A protein surface that mixes exposed strand backbone, greasy side chains and positive charges poses a chemical problem: a binder must replace the water around the polar groups while fitting the nonpolar ones. Here that surface belongs to Csm4, a CRISPR system protein from Thermotogaceae.

Target: MIGVRLLVKMSFRSGFRVGRGNETDSTLPTIHSDTIYGAVVYHAFKWSEKAEDFARKLKVSSLLFVRGDRLLVPKPFLYNTYSLEEDDEESPKELKKASYVFLDKLADYRSIKEASGAVCKENPVEIVRIPRNSLDRITSSSNLYFVEVAFVKEGFTPAFLAEFPDEYEDLFKTAVKSLGDSGIGADSTYGYGLFNAEFENAPDFPEEGEYYLTLSLFVPSTEERAKINEGYYRIIKRRGVKHDEMKVKKELFYVQEGSVFPFKPEGRGVLKIEDYFVQTSPLCVAFGGDRK

Starting minibinder: SDEDDKNRDTISLDSDGDLEIENNAVKLSEKVIKIVADFYSVLFDNIDLDAEAIKEAFEKLVERLEELKEEGEDVDGIKIINKPFS

All structures and binding effects here are computed from a model's assessment of the interface, not measured. Each mutant is made from and compared with the incumbent, the best design so far. Substituted residues belong to the binder, and the partners they touch belong to the target.

## Positions 21 and 44

Ile21 pairs backbones with target Ile235, while helical Phe44 nestles among Val219, Pro220, Arg225, Ile235, Phe253, Tyr254 and Val255. What follows from valine in place of Ile21 and tyrosine in place of Phe44?

Prediction: Together they are predicted to be very harmful. Val21 keeps the pairing and adds Tyr233, but Tyr44 loses Ile235, Tyr254 and Val255. Its hydroxyl may suit this largely nonpolar pocket poorly, though this mutant cannot separate the substitutions.

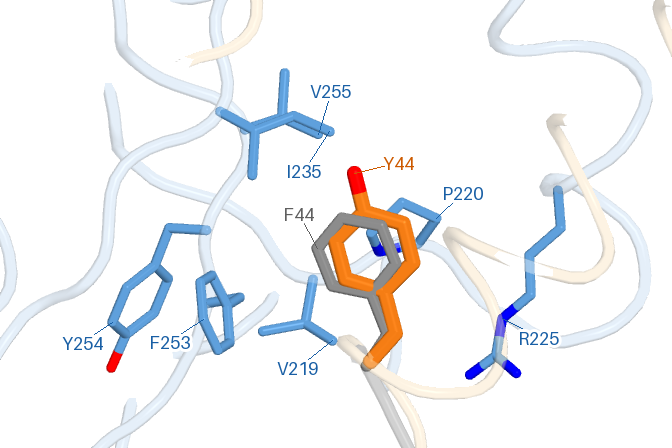
Tyrosine (orange) in place of Phe44 (gray), with target residues including Val219, Pro220 and Phe253 in blue. Dashes in these pictures mark polar contacts in a single prediction; the text follows the consensus of the predictions, so the two can differ.

## Position 17

Gly17, in a strand, grazes target Lys237. What does proline in place of Gly17 do?

Prediction: Predicted affinity falls steeply. The binder shifts, bringing Pro17 near target Asn22 and undoing its packing against Ile235 and Ala226. Proline, rigid and lacking an amide hydrogen, probably distorts the strand.

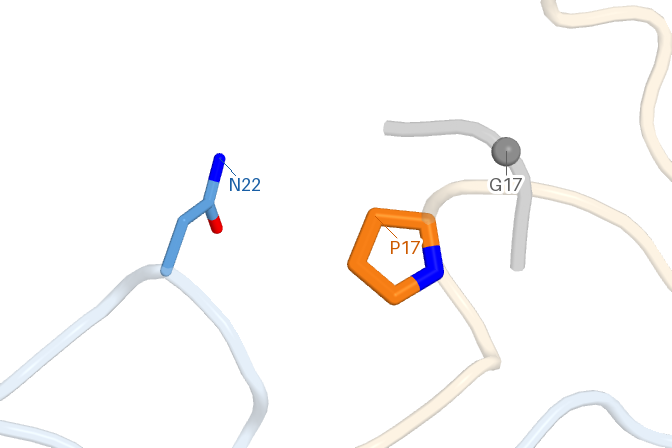
Proline in place of Gly17 near target Asn22, with the old binder laid onto the new pose.

## Positions 6 and 47

In the binder's loops, Lys6 rests on target Tyr82, and Ile47 on Lys250, Leu252 and Ile273. How about arginine in place of Lys6 and valine in place of Ile47?

Prediction: The pair is predicted to be harmless, and the incumbent stays. Arg6 only brushes Tyr79 and Asn80, and Val47 loses Ile273. Holding Lys250 and Leu252 may be enough.

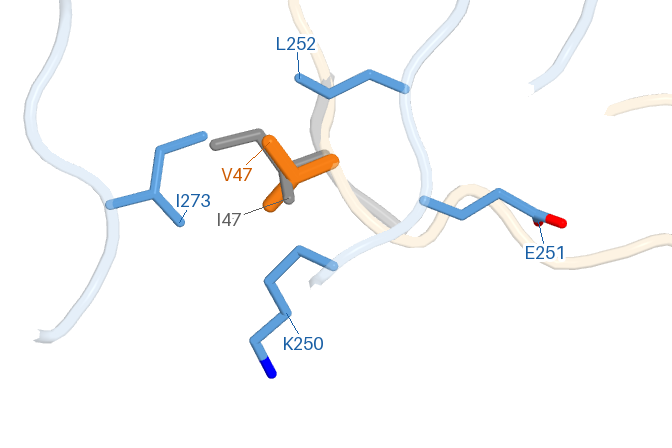
Valine in place of Ile47, beside target Lys250, Leu252 and Ile273.

## Position 44

Phe44 lies in the pocket that includes target Ile235, Phe253 and Val255. What happens with only tyrosine in place of Phe44?

Prediction: Predicted affinity falls sharply. The ring again loses Ile235, Tyr254 and Val255. One added hydroxyl thus suffices for the damage, probably because it is costly to bury and keeps the ring from seating fully.

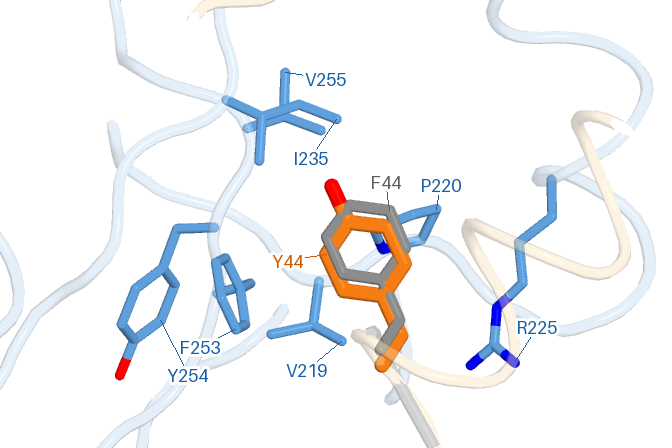
Tyrosine in place of Phe44, among target residues including Ile235, Tyr254 and Val255.

## Position 22

Strand residue Glu22 lies against target Arg234 and forms a salt bridge with it. What comes of glutamine in place of Glu22?

Prediction: Predicted affinity holds steady, and Glu22 stays. Glutamine keeps the packing and hydrogen-bonds to Arg234, so a neutral partner of similar shape seems sufficient.

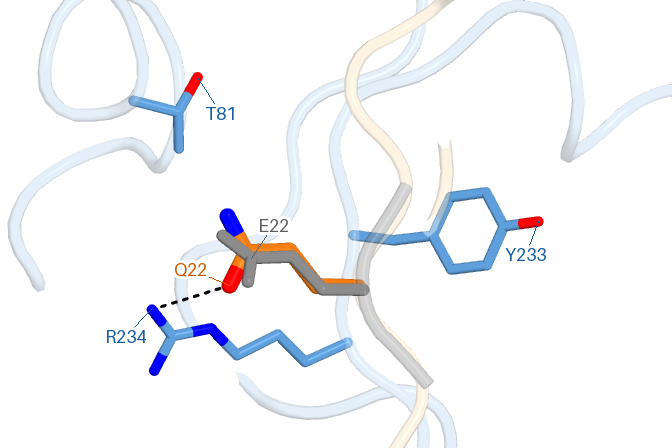
Glutamine in place of Glu22, beside target Tyr233 and Arg234.

## Positions 18 and 25

Strand residue Asp18 scarcely reaches target Lys237. Loop residue Ala25 touches Tyr232 and shares a backbone hydrogen bond with Gly231. What about glutamate in place of Asp18 and glycine in place of Ala25?

Prediction: Predicted affinity rises, and this mutant becomes the incumbent. Glu18 forms a salt bridge with Lys237, Gly25 keeps the backbone bond but leaves Tyr232, and binder Ile33 gains target Asn229. Glutamate's longer reach is a plausible cause, though glycine's flexibility could also contribute.

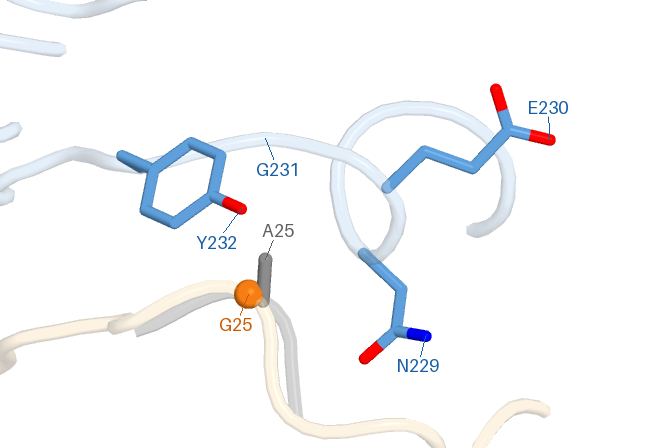
Glycine in place of Ala25, beside target Gly231 and Tyr232.

## Position 41

Helical Ser41 now lightly touches target Arg225. How does aspartate in place of Ser41 fare?

Prediction: It is predicted to be harmless, and is not kept. Asp41 forms a salt bridge with Arg225, whose benefit may be offset by the cost of stripping water from the charges.

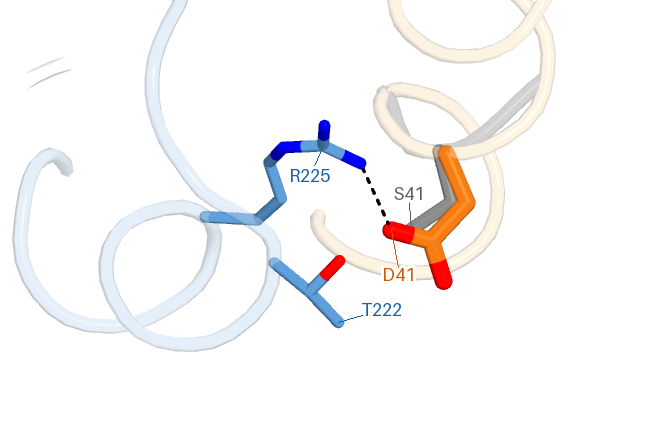
Aspartate in place of Ser41, near target Thr222 and Arg225.

## Position 25

Gly25 meets target Gly231 through a backbone hydrogen bond. What does leucine in place of Gly25 bring?

Prediction: Predicted affinity falls a long way. Leu25 reaches Tyr232 but loses the backbone bond, while binder Leu28 and Ile33 come away from target Asn229. This loop probably has trouble accommodating a bulky side chain.

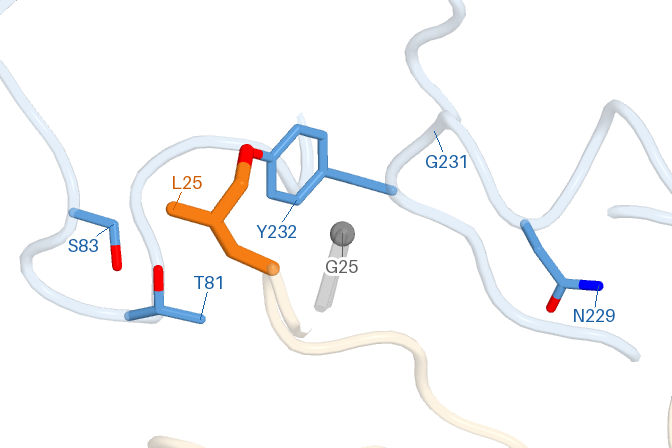
Leucine in place of Gly25, near target Asn229, Gly231 and Tyr232.

## Positions 6 and 45

Lys6 leans on target Tyr82, and helical Asp45 forms a salt bridge with Arg225. What results from serine in place of Lys6 and lysine in place of Asp45?

Prediction: The combination is predicted to be harmful. Both contacts go, leaving Ser6 grazing Thr81 and Lys45 grazing Arg225. Repulsion between lysine and arginine is plausible, but either substitution could be responsible.

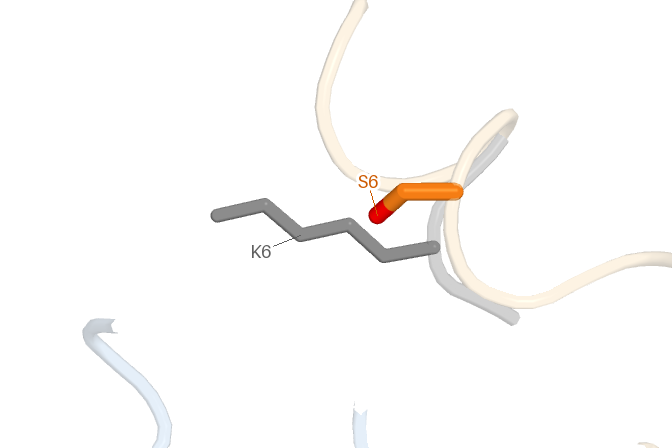
Serine in place of Lys6, with the old binder laid onto the new pose and no target residue close enough to draw.

## Positions 18 and 37

Glu18 pairs with target Lys237, and helical Ala37 sits against Arg225 and Ala226. How do arginine in place of Glu18 and glycine in place of Ala37 fare?

Prediction: Predicted affinity falls. Arg18 loses the salt bridge and only skims target Arg20 and Glu23, while Gly37 has no lasting contact. Charge reversal, lost packing or a looser helix could each contribute.

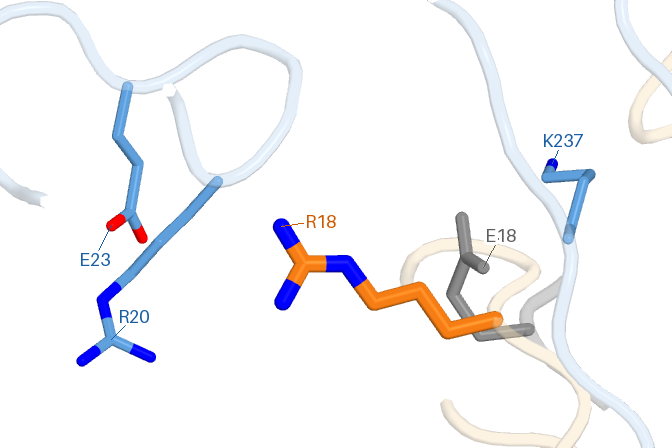
Arginine in place of Glu18, with target Arg20, Glu23 and Lys237.

## Position 9

Asp9, in the binder's first strand, just brushes target Asn229. What happens with leucine in place of Asp9?

Prediction: The substitution is predicted to be helpful, and joins the incumbent. Leu9 only grazes Asn229 and Tyr233, and binder Gly25 loses its bond to target Gly231, so the contacts do not explain the gain. Leucine may simply suit a strand better.

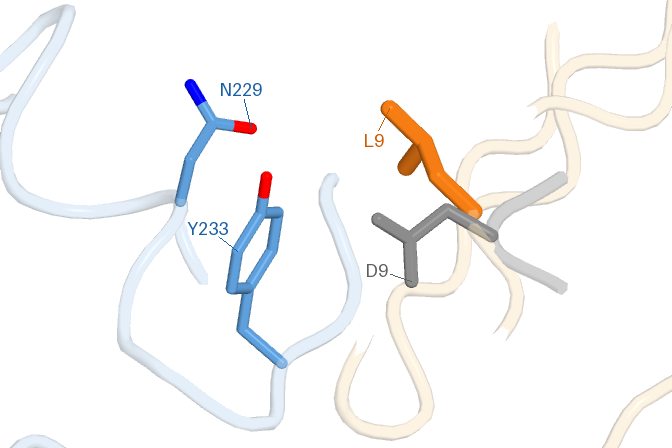
Leucine in place of Asp9, near target Asn229 and Tyr233.

## Position 37

Ala37 tucks against target Arg225 and Ala226. What does arginine in place of Ala37 do?

Prediction: Predicted affinity is about unchanged, so alanine stays. Arg37 keeps only Ala226, and its flexible chain may carry the charge toward water.

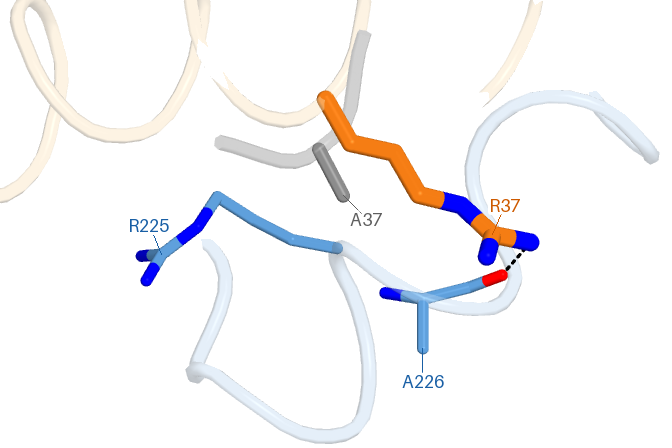
Arginine in place of Ala37, beside target Arg225 and Ala226.

## Positions 23 and 80

Strand residue Asn23 holds target Tyr233 through packing and both backbone and side-chain hydrogen bonds. Ile80, in another strand, has no stable target contact. What about glycine in place of Asn23 and leucine in place of Ile80?

Prediction: Together they are predicted to be harmless, and neither is kept. Gly23 retains just the backbone bond, and Leu80 stays out of contact. Regained contacts with target Gly231 and Asn229 may compensate.

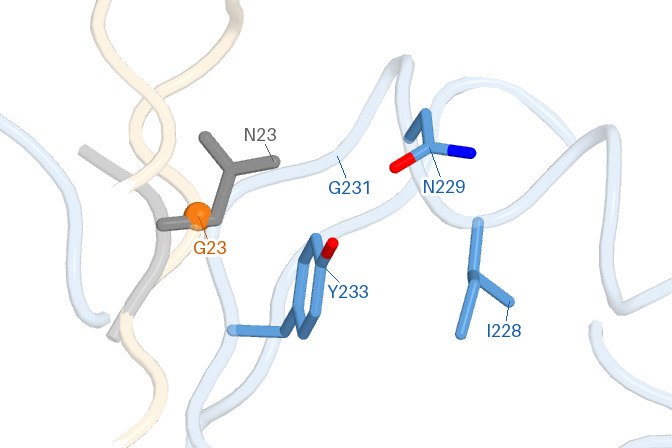
Glycine in place of Asn23, near target Asn229, Gly231 and Tyr233.

## Positions 6 and 9

Lys6 now skims target Thr81 and Ser83, as Leu9 does Asn229 and Tyr233. What follows from tyrosine in place of Lys6 and valine in place of Leu9?

Prediction: Predicted affinity falls. Tyr6 lies against Tyr79 and hydrogen-bonds to Lys96, but Val9 makes no lasting contact, and binder Ala37 and Ser41 lose their hold on target Arg225. These losses may outweigh the gains, though neither substitution can be singled out.

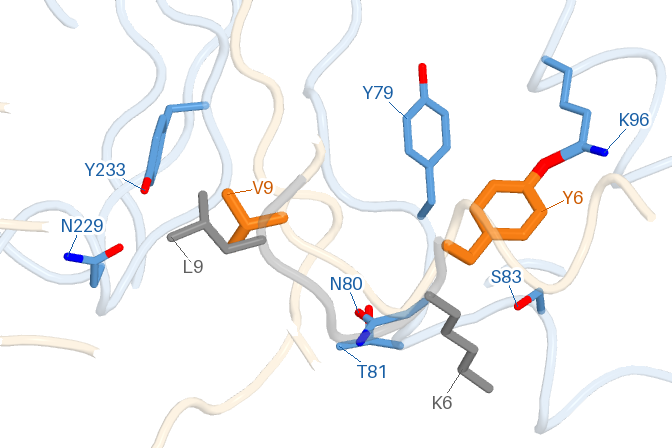
Tyrosine in place of Lys6 and valine in place of Leu9, with target Tyr79, Lys96, Asn229 and Tyr233.

## Position 23

Asn23 engages target Tyr233 with both backbone and side chain. How does glutamine in place of Asn23 fare?

Prediction: Predicted affinity stays level, and the incumbent stands. Gln23 keeps the backbone bond and packing, but its side chain now bonds to the backbone of Asn229. As with glycine, backbone pairing seems to be enough.

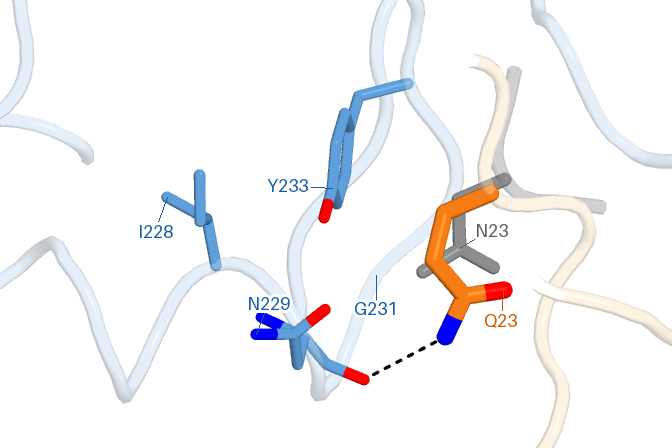
Glutamine in place of Asn23, beside target Asn229 and Tyr233.

## Positions 28 and 45

Loop residue Leu28 grazes target Asn229, and Asp45 pairs with Arg225. What comes of valine in place of Leu28 and histidine in place of Asp45?

Prediction: The pair is predicted to be harmless, and is not carried forward. Val28 loses touch with the target, and His45 only brushes Arg225. That salt bridge appears dispensable, although a new bond from binder Asn23 to target Asn229 may compensate.

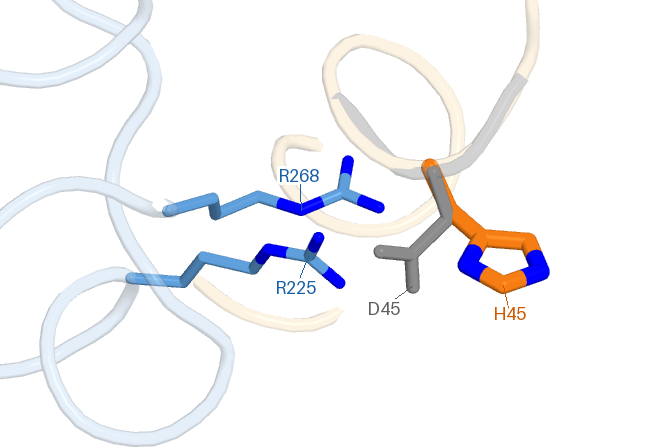
Histidine in place of Asp45, near target Arg225 and Arg268.

## Positions 24 and 41

Strand residue Asn24 lightly touches target Asn80, Thr81 and Tyr232, while Ser41 hydrogen-bonds to Arg225. What about threonine in place of Asn24 and asparagine in place of Ser41?

Prediction: Predicted affinity hardly moves, and the incumbent remains. Both new residues reproduce the old contacts, suggesting that these small polar side chains can stand in for the originals.

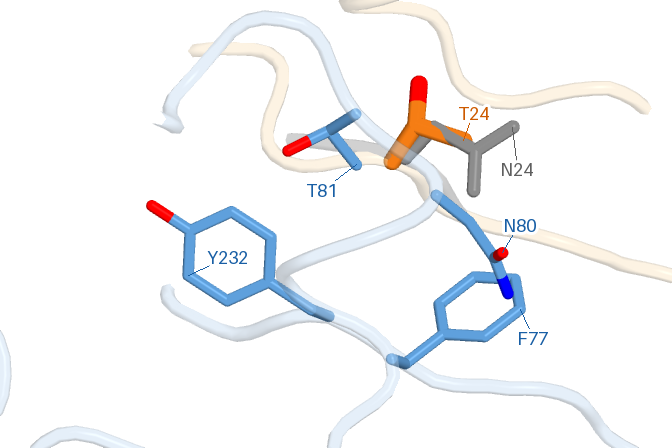
Threonine in place of Asn24, near target Asn80, Thr81 and Tyr232.

## What the target wants

The best design overall carries leucine in place of Asp9, glutamate in place of Asp18 and glycine in place of Ala25. Its predicted affinity is far above that of the starting design, and its interface is modelled with confidence.

Final design: SDEDDKNRLTISLDSDGELEIENNGVKLSEKVIKIVADFYSVLFDNIDLDAEAIKEAFEKLVERLEELKEEGEDVDGIKIINKPFS

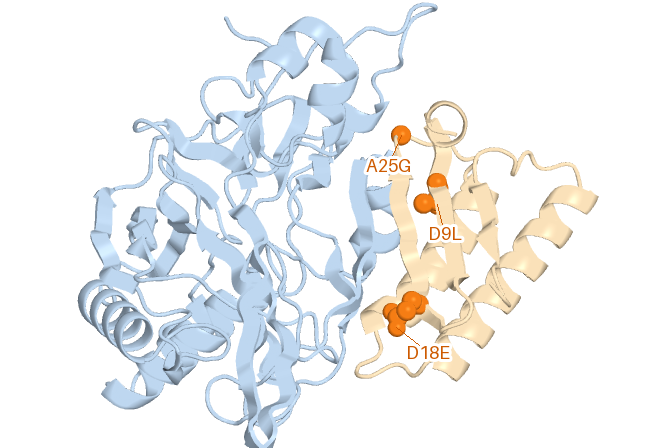
The final complex, with the target pale blue, the binder pale orange and the side chains that differ from the start as orange spheres.

The predictions favor a binder whose strand pairs backbones with target Ile235 and Tyr233 through positions 21 and 23, beside a nonpolar helical face. Binder Phe44 fills the pocket, Tyr40 covers target Ile228, Tyr233 and Ile235, and binder Leu19, Leu43 and Ile54 surround target Phe253. Of these five binder residues, only Phe44 is tested.

Around that core, the predictions favor leucine at binder position 9, and glutamate at 18 reaching target Lys237 together with glycine at 25. Binder positions 22, 23, 24, 37, 41 and 47 allow some variety, and an extra salt bridge to target Arg225 brings no predicted gain.

They weigh most heavily against a ring hydroxyl at binder position 44, proline at 17 and a bulky residue such as leucine at 25. Positive charges at 18 and 45 also look unfavorable, though each appears only alongside another substitution.